Reshaping a helical minibinder against an AraC/XylS-type protein

The target is an HTH araC/xylS-type domain-containing protein from Bacteroidota: MIKEFSYKQFGNLEFTQSSLDEHKLLSVHDHIKILFIPEGNKVRVDFQEFVIATDSLLFINPKVVIKPNDAEETGGTLLHFNKDFYCIEIHDQEVACDGILYNNVFEVPFIELDENQSADIQKIIRDIQLEMQNEDASTEEMLRILLKLIILKSTRIWKQQHQLSQQEQQTDVQFLRKFSKLVEQHYKTHHTVADYADMLFLTPKNLSKKIGLLSKDTPNDIIKNRIILESKRLLAHTTITVKEIAYSLNYQDDAYFVRFFTKNAGISPLSFRKQF

The starting design is a minibinder of 93 residues: SEYEELLRRAGELVEFFEELEASGAGDEDESESDRRLRRHYYADLKEQYDLMRDDYLDNRADPEGATWLERRLLRNLFDDARDAADDYEEVFG

Backbone model:
């Protein structure tokens, strides 16, 4: 049985409790999402499949394609909202603008929960449900507080799992995330390390050093990987030609684009498309 | 060691690119489309080379003083530069 709850007075906050289906995920494609998935399920995020070994939270940017397991699910909860309801960039600069749980160009942020953590998250989701059922003058602010609570608890767990200190968080980690945000905003038209160094008022060498302290990927890897991801999305989900894809990503030579894609994806654009 | 091998290979890549720059890469018989393609590959190679070269020179000046992080950074930049050089050589070598 699908249970849906929504709040729409100033922006949209909705959540769906049931088996997730592909049509629902497509209908909220442009929303910011938090997905709770019980252990024993599988989910595909873009082009990678994840086997959920323990109860987990996934933090999903707009336009990320998710395909749930087509086998029977034991239940899951999709919480999704637009910027009108809760603008993460305004309220949670570290989470969104600095690329921790959202706008993370390095990986899909997913967080494994131990038994106590899972119970805490599920309690917050239930509190959101109760607020939506018994609306009063405080409901909108209570919903924002509960949403922020999930985000803050998840950020703490993610930092512990990635062994981040508070000091790394302040200076160097904020820089890495600022770079990640710029790549997300500009990768279609700015392809080089020098482009982003200019935006950050650094030399390319200094940018590479700062990123190298915080990531095993180079700035060039981060930029290329984002371009490849968009190329894969366009190949898999549209009918536009390889030449049109290259043009939309500001490649003036489609032969160069084809070779670039093939090297970084391991398969030609046309062969990749045939799999969909 | 892996680090000593990295320094040796990075040095060879520096010599390769310096020779490429000195030769004035290009072929007067190229079509406009081939010249544009070569320009793209060369620009990518030069960017990756420039990033790698500075770190290589720092590491070479004091190999024993290089921290683990400095060695990892050189490894990553070398891999990027090597990949760009391989791409250039495969098409225009």

The site is mostly helical and rich in basic residues, among them the target's K205, K209, K216, K224, R259 and K263. Between these lie the acidic D221 and D253 and the nonpolar surfaces of V193, P204, L213 and Y256. Every structure and outcome here is a computed prediction, and nothing has been measured at the bench. Each round modifies the incumbent, the best design so far.

1. The binder changes H to G at position 40, Y to E at 41 and D to N at 80. The starting design cannot be placed reliably on the target, so the old residues have no assignable partners. The variant comes out behind in the prediction. Its placement is just as uncertain, leaving no contacts to explain the result.

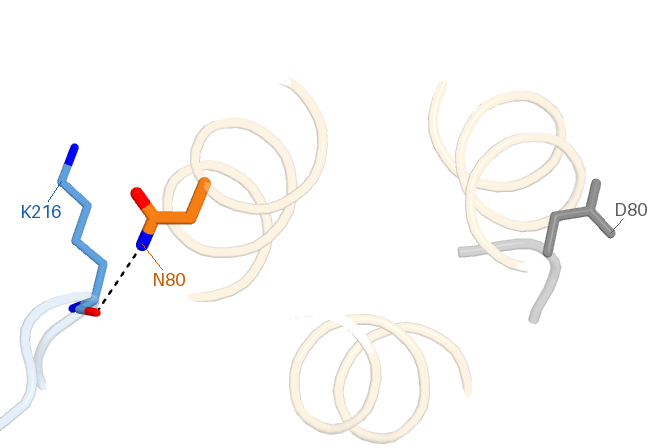
D to N at 80 with target K216, the old binder laid onto the new pose; old side chains are gray, new ones orange and target residues blue. Throughout, dashed lines are the polar contacts of just the one model drawn; some don't hold up in repeat predictions, and the text doesn't count them.

2. Again from the unplaced start, the changes are Q to K at position 48, R to Y at 72 and N to Q at 76. The prediction puts this variant behind. It finds no convincing binding mode, so the cause stays open.

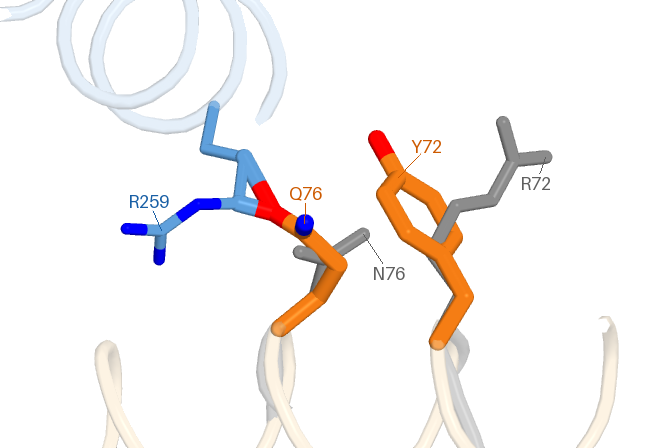
R to Y at 72 and N to Q at 76 with target R259, the old binder laid onto the new pose.

3. This round changes D to S at position 54, L to V at 69, R to Y at 72 and N to V at 76, none with known partners. The variant falls behind in the prediction, and the start remains the incumbent. There is still no trustworthy interface to interpret.

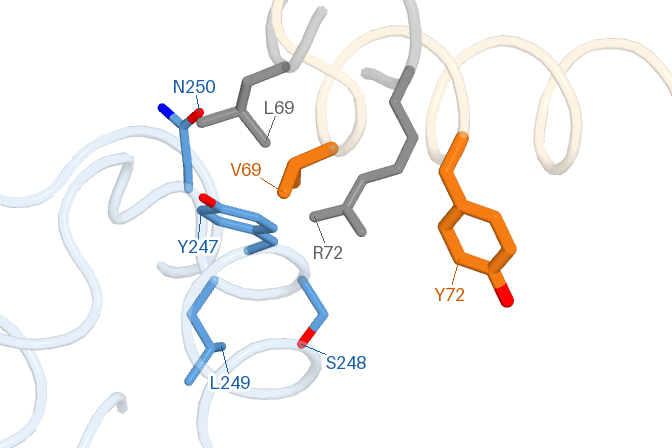
L to V at 69 and R to Y at 72 with target Y247 through N250, the old binder laid onto the new pose.

4. Next come Y to F at position 41, L to R at 69, D to E at 79 and D to N at 80, again without prior contacts to consult. The variant comes out far ahead in the prediction and becomes the incumbent. The binder now has a defined seat: F41 lies against the target's Y256 and R259, R69 rests on L213, and N80 hydrogen-bonds to T218 and D221. E79 has no lasting partner. Removing a negative charge beside D221 plausibly helps, but N80 was also present in round 1, so no single change can take the credit.

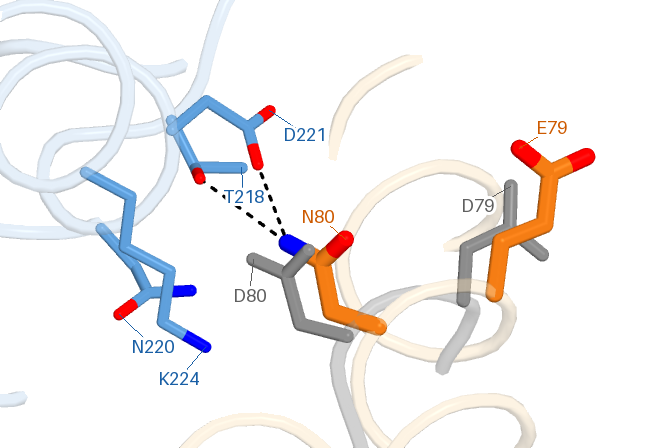
D to N at 80 and D to E at 79, with target T218, N220, D221 and K224.

5. Helix 2 of the binder takes R to K at position 39, D to H at 55 and N to Y at 59. Of the old residues only D55 reaches the target, grazing K209. The modelled interface improves, and all three changes carry forward. H55 packs against the target's K205 and K209 and hydrogen-bonds to the K205 backbone, while K39 and Y59 stay clear. The ring's fit along the lysines is the likeliest benefit, apparently outweighing the loss of binder D58's salt bridge to K209 and of packing by binder E70 and L73.

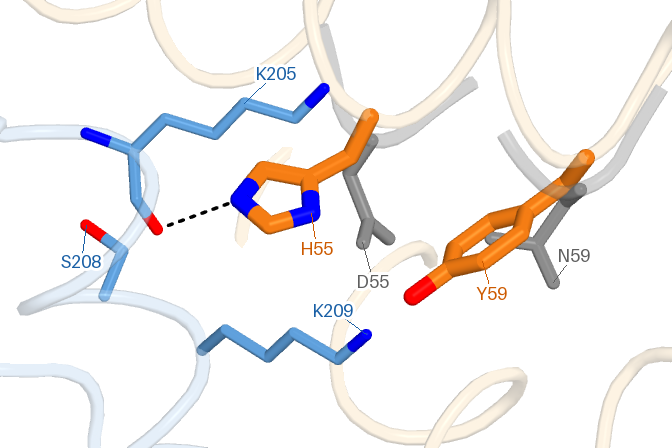
D to H at 55 and N to Y at 59, with target K205, S208 and K209.

6. The changes are R to E at position 9, F to Y at 41 and H to D at 55. R9 is off the interface, F41 touches the target's Y256 and R259, and H55 engages K205 and K209. Here the modelled interface deteriorates. Y41 keeps the same partners, but D55 loses the backbone hydrogen bond and only brushes the lysines. That points to position 55, and suggests that opposite charge alone is a poor substitute for close fit.

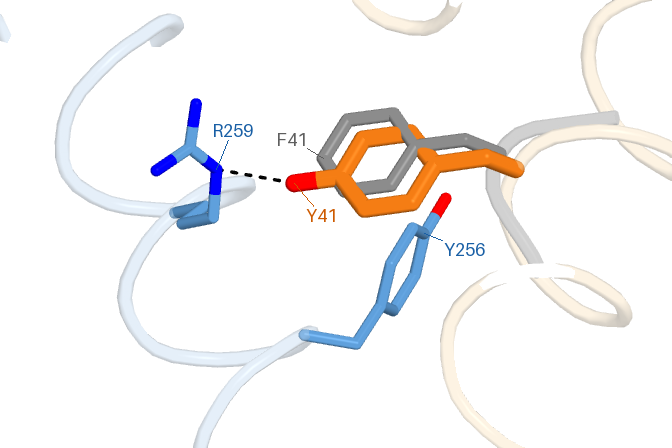
F to Y at 41, with target Y256 and R259.

7. This round makes F to L at position 41, R to F at 69 and R to Q at 72. F41 sits on the target's Y256 and R259, and R69 on L213; R72 lies along K216 and hydrogen-bonds to the backbone of G212 and S215. The variant comes out behind in the prediction. L41 and F69 retain their partners, but Q72 meets the target's F47 instead, and binder D87 trades K263 for R259. Losing the arginine's backbone grip may let the binder shift.

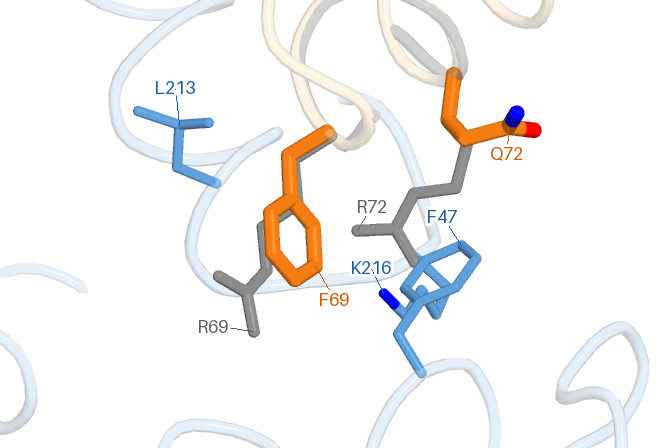
R to Q at 72 and R to F at 69 with target F47, L213 and K216, the old binder laid onto the new pose.

8. The binder takes R to L at position 36, D to E at 54, R to D at 72 and D to G at 87. R36 grazes the target's D253, D54 leans on K205, R72 holds the backbone at G212 and S215, and D87 forms a salt bridge with K263. The modelled interface deteriorates. L36 and E54 behave like their predecessors, whereas D72 and G87 let go of the target, which probably explains the result. Aspartate cannot donate arginine's hydrogen bonds, and glycine offers no charge and tends to loosen a helix.

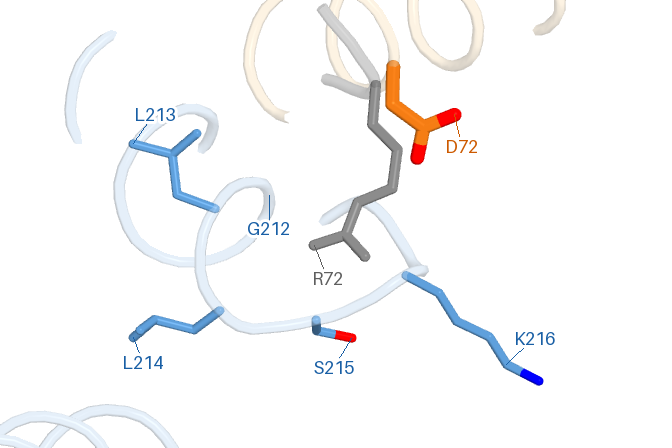
R to D at 72, with target G212 through K216.

9. Here the changes are F to Y at position 41, D to E at 50, M to F at 52 and H to N at 55. D50 and M52 have no regular partners; F41 meets the target's Y256 and R259, and H55 its K205 and K209. The prediction is about level, and the incumbent stays. Y41 preserves the packing, while N55 merely skims K205. Tyrosine therefore seems tolerable at 41, and the histidine's contacts are not indispensable. Part of its advantage over aspartate may simply be the absence of an acid.

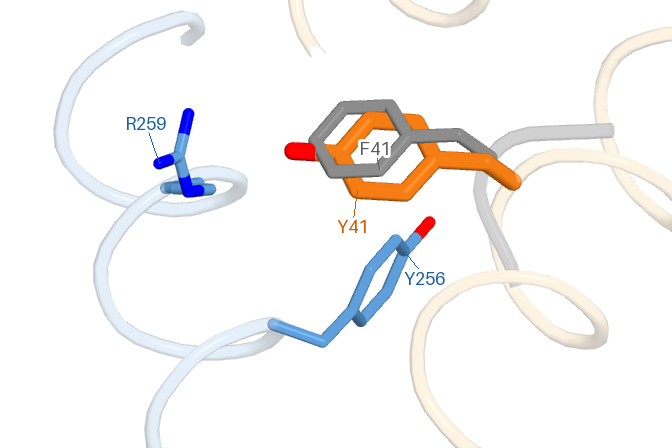
F to Y at 41 in this variant, with target Y256 and R259.

10. Next are R to K at position 36, H to L at 40 and N to S at 80. R36 brushes the target's D253, H40 packs against D253 and Y256, and N80 bonds to T218 and D221. The modelled interface holds roughly steady, without displacing the incumbent. K36 drops out of contact, L40 keeps Y256, and S80 only just reaches D221. Either N80's hydrogen bonds matter less than they appear to, or a new salt bridge from binder E90 to target R259 compensates.

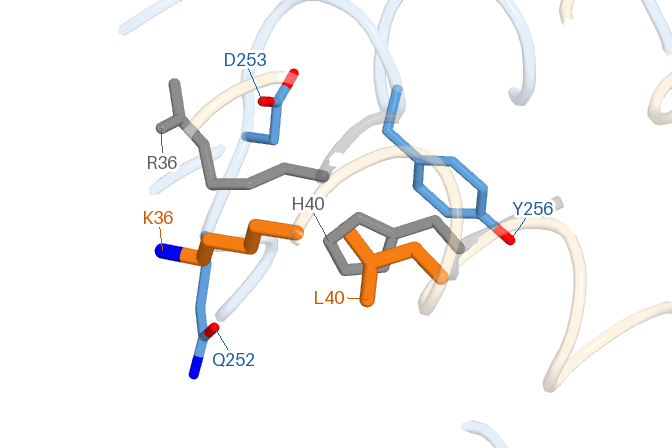
H to L at 40 and R to K at 36, with target Q252, D253 and Y256.

11. The changes are S to R at position 33, L to F at 37 and H to Y at 55. S33 skims the target's D253, L37 rests on A255 and Y256, and H55 spans K205 and K209. This variant ends up behind in the prediction. R33 makes only glancing contact and F37 keeps leucine's partners, but Y55 retains just K209. The larger rings may fit less well, and new salt bridges from binder D87 and E90 to target R259 do not rescue the design.

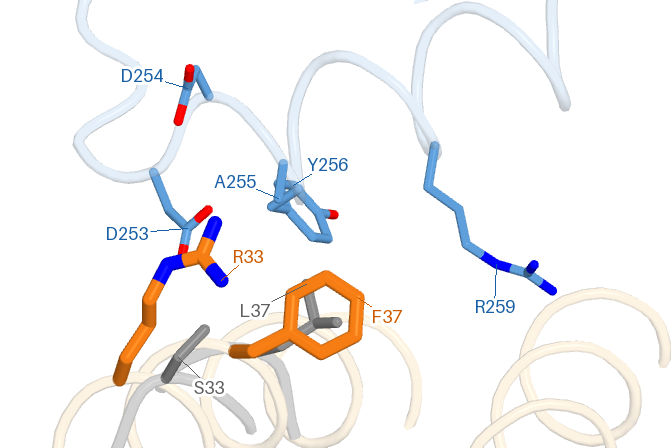
L to F at 37 and S to R at 33, with target D253 through Y256 and R259.

12. This round brings L to N at position 51, R to M at 69, L to S at 77 and D to Q at 87. L51 covers the target's V193 and P204, R69 touches L213, L77 grazes T218, and D87 pairs with K263. The variant comes out far behind in the prediction and can no longer be placed reliably. A polar side chain facing the nonpolar V193 and P204 is a natural suspect, though losing L77 or the salt bridge could also contribute.

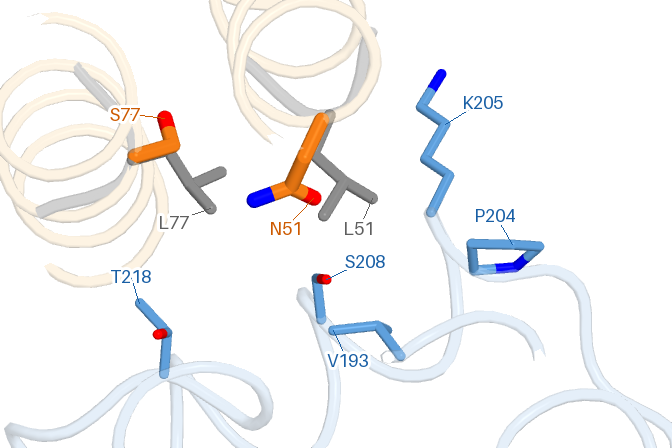
L to N at 51 and L to S at 77 with target V193, P204 and T218, the variant laid onto the earlier design's pose.

13. The binder changes H to V at position 40 and D to V at 44. H40 lies against the target's D253 and Y256, and D44 forms a salt bridge with K224. The modelled interface deteriorates. Both valines touch Y256, but the K224 pairing is gone. Since leucine at 40 was tolerated in round 10, the lost bridge is the likelier cause, although valine is also a poor helix former.

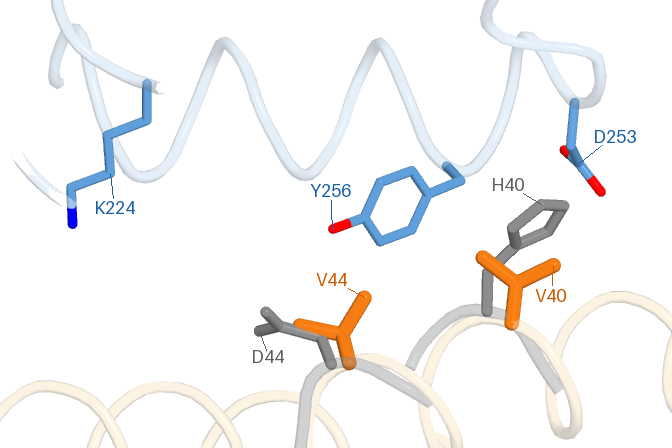
H to V at 40 and D to V at 44, with target K224, D253 and Y256.

14. The changes are L to E at position 57 and D to A at 83, where neither old residue consistently touches the target. The variant comes out ahead in the prediction and becomes the incumbent. E57 remains clear, A83 only brushes the target's K263, and binder L73 loses its contact with K209, so the contacts do not explain the gain. Alanine may stabilize helix 3 better than aspartate does.

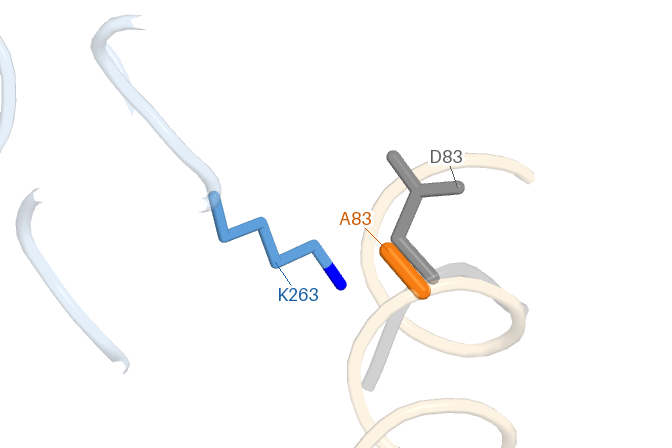
D to A at 83, with target K263.

15. This round makes Q to N at position 48, R to N at 69, N to E at 80 and D to Y at 87. Q48 bonds to and packs against the target's N220, R69 rests on L213, N80 bonds to T218 and D221, and D87 pairs with K263. The modelled interface deteriorates sharply. N48 keeps its hydrogen bond but not its packing, N69 hardly reaches L213, and Y87 touches K263 without a salt bridge. E80 still bonds to T218 but brings a negative charge close to D221, a repulsion that probably compounds the other losses.

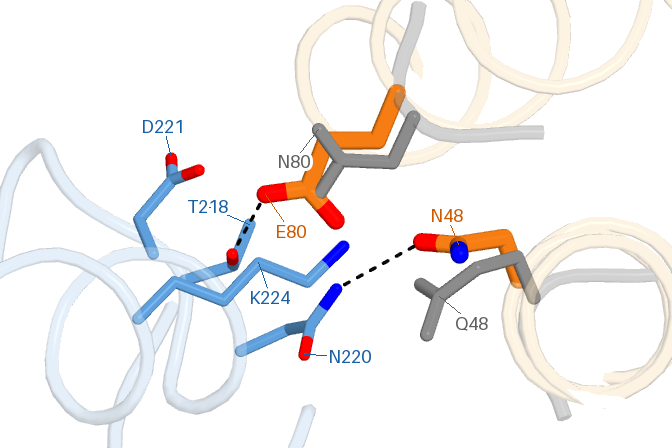
N to E at 80 and Q to N at 48, with target T218, N220, D221 and K224.

The best design comes from round 14 and also carries the changes of rounds 4 and 5. It is far ahead of the start in the prediction, with a confidently modelled interface: SEYEELLRRAGELVEFFEELEASGAGDEDESESDRRLRKHFYADLKEQYDLMRDHYEDYRADPEGATWRERRLLRNLFENARAAADDYEEVFG

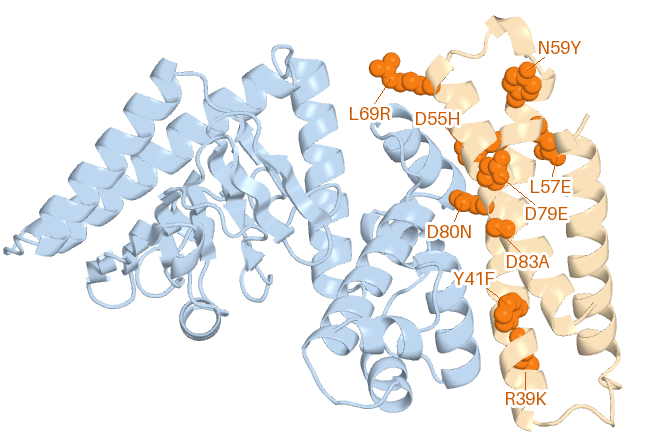
The whole final complex, target pale blue and binder pale orange, with side chains that differ from the start as orange spheres.

The predictions favor a binder that lays helices 2 and 3 across the site. On helix 2, they favor an aromatic ring at 41 against the target's Y256 and R259, supported by binder L37 and H40, along with an acid at 44 for K224 and leucine at 51 over V193 and P204. Histidine suits position 55 beside K205 and K209, with asparagine apparently tolerated. Binder E47 and Q48 add hydrogen bonds to the target's V193 and A194 backbone and to N220, respectively. On helix 3, the preference is for arginine at 69 over L213, arginine at 72 for the backbone around S215, a neutral polar residue at 80 and an acid at 87 for K263.

Because changes always came in groups, these assignments are inferences. The predictions argue against an acid at 80, aspartate or tyrosine at 55, a polar residue at 51, and giving up the charges at 44, 72 or 87. Basic as this surface is, it seems to reward an acid only where that acid can reach a specific partner.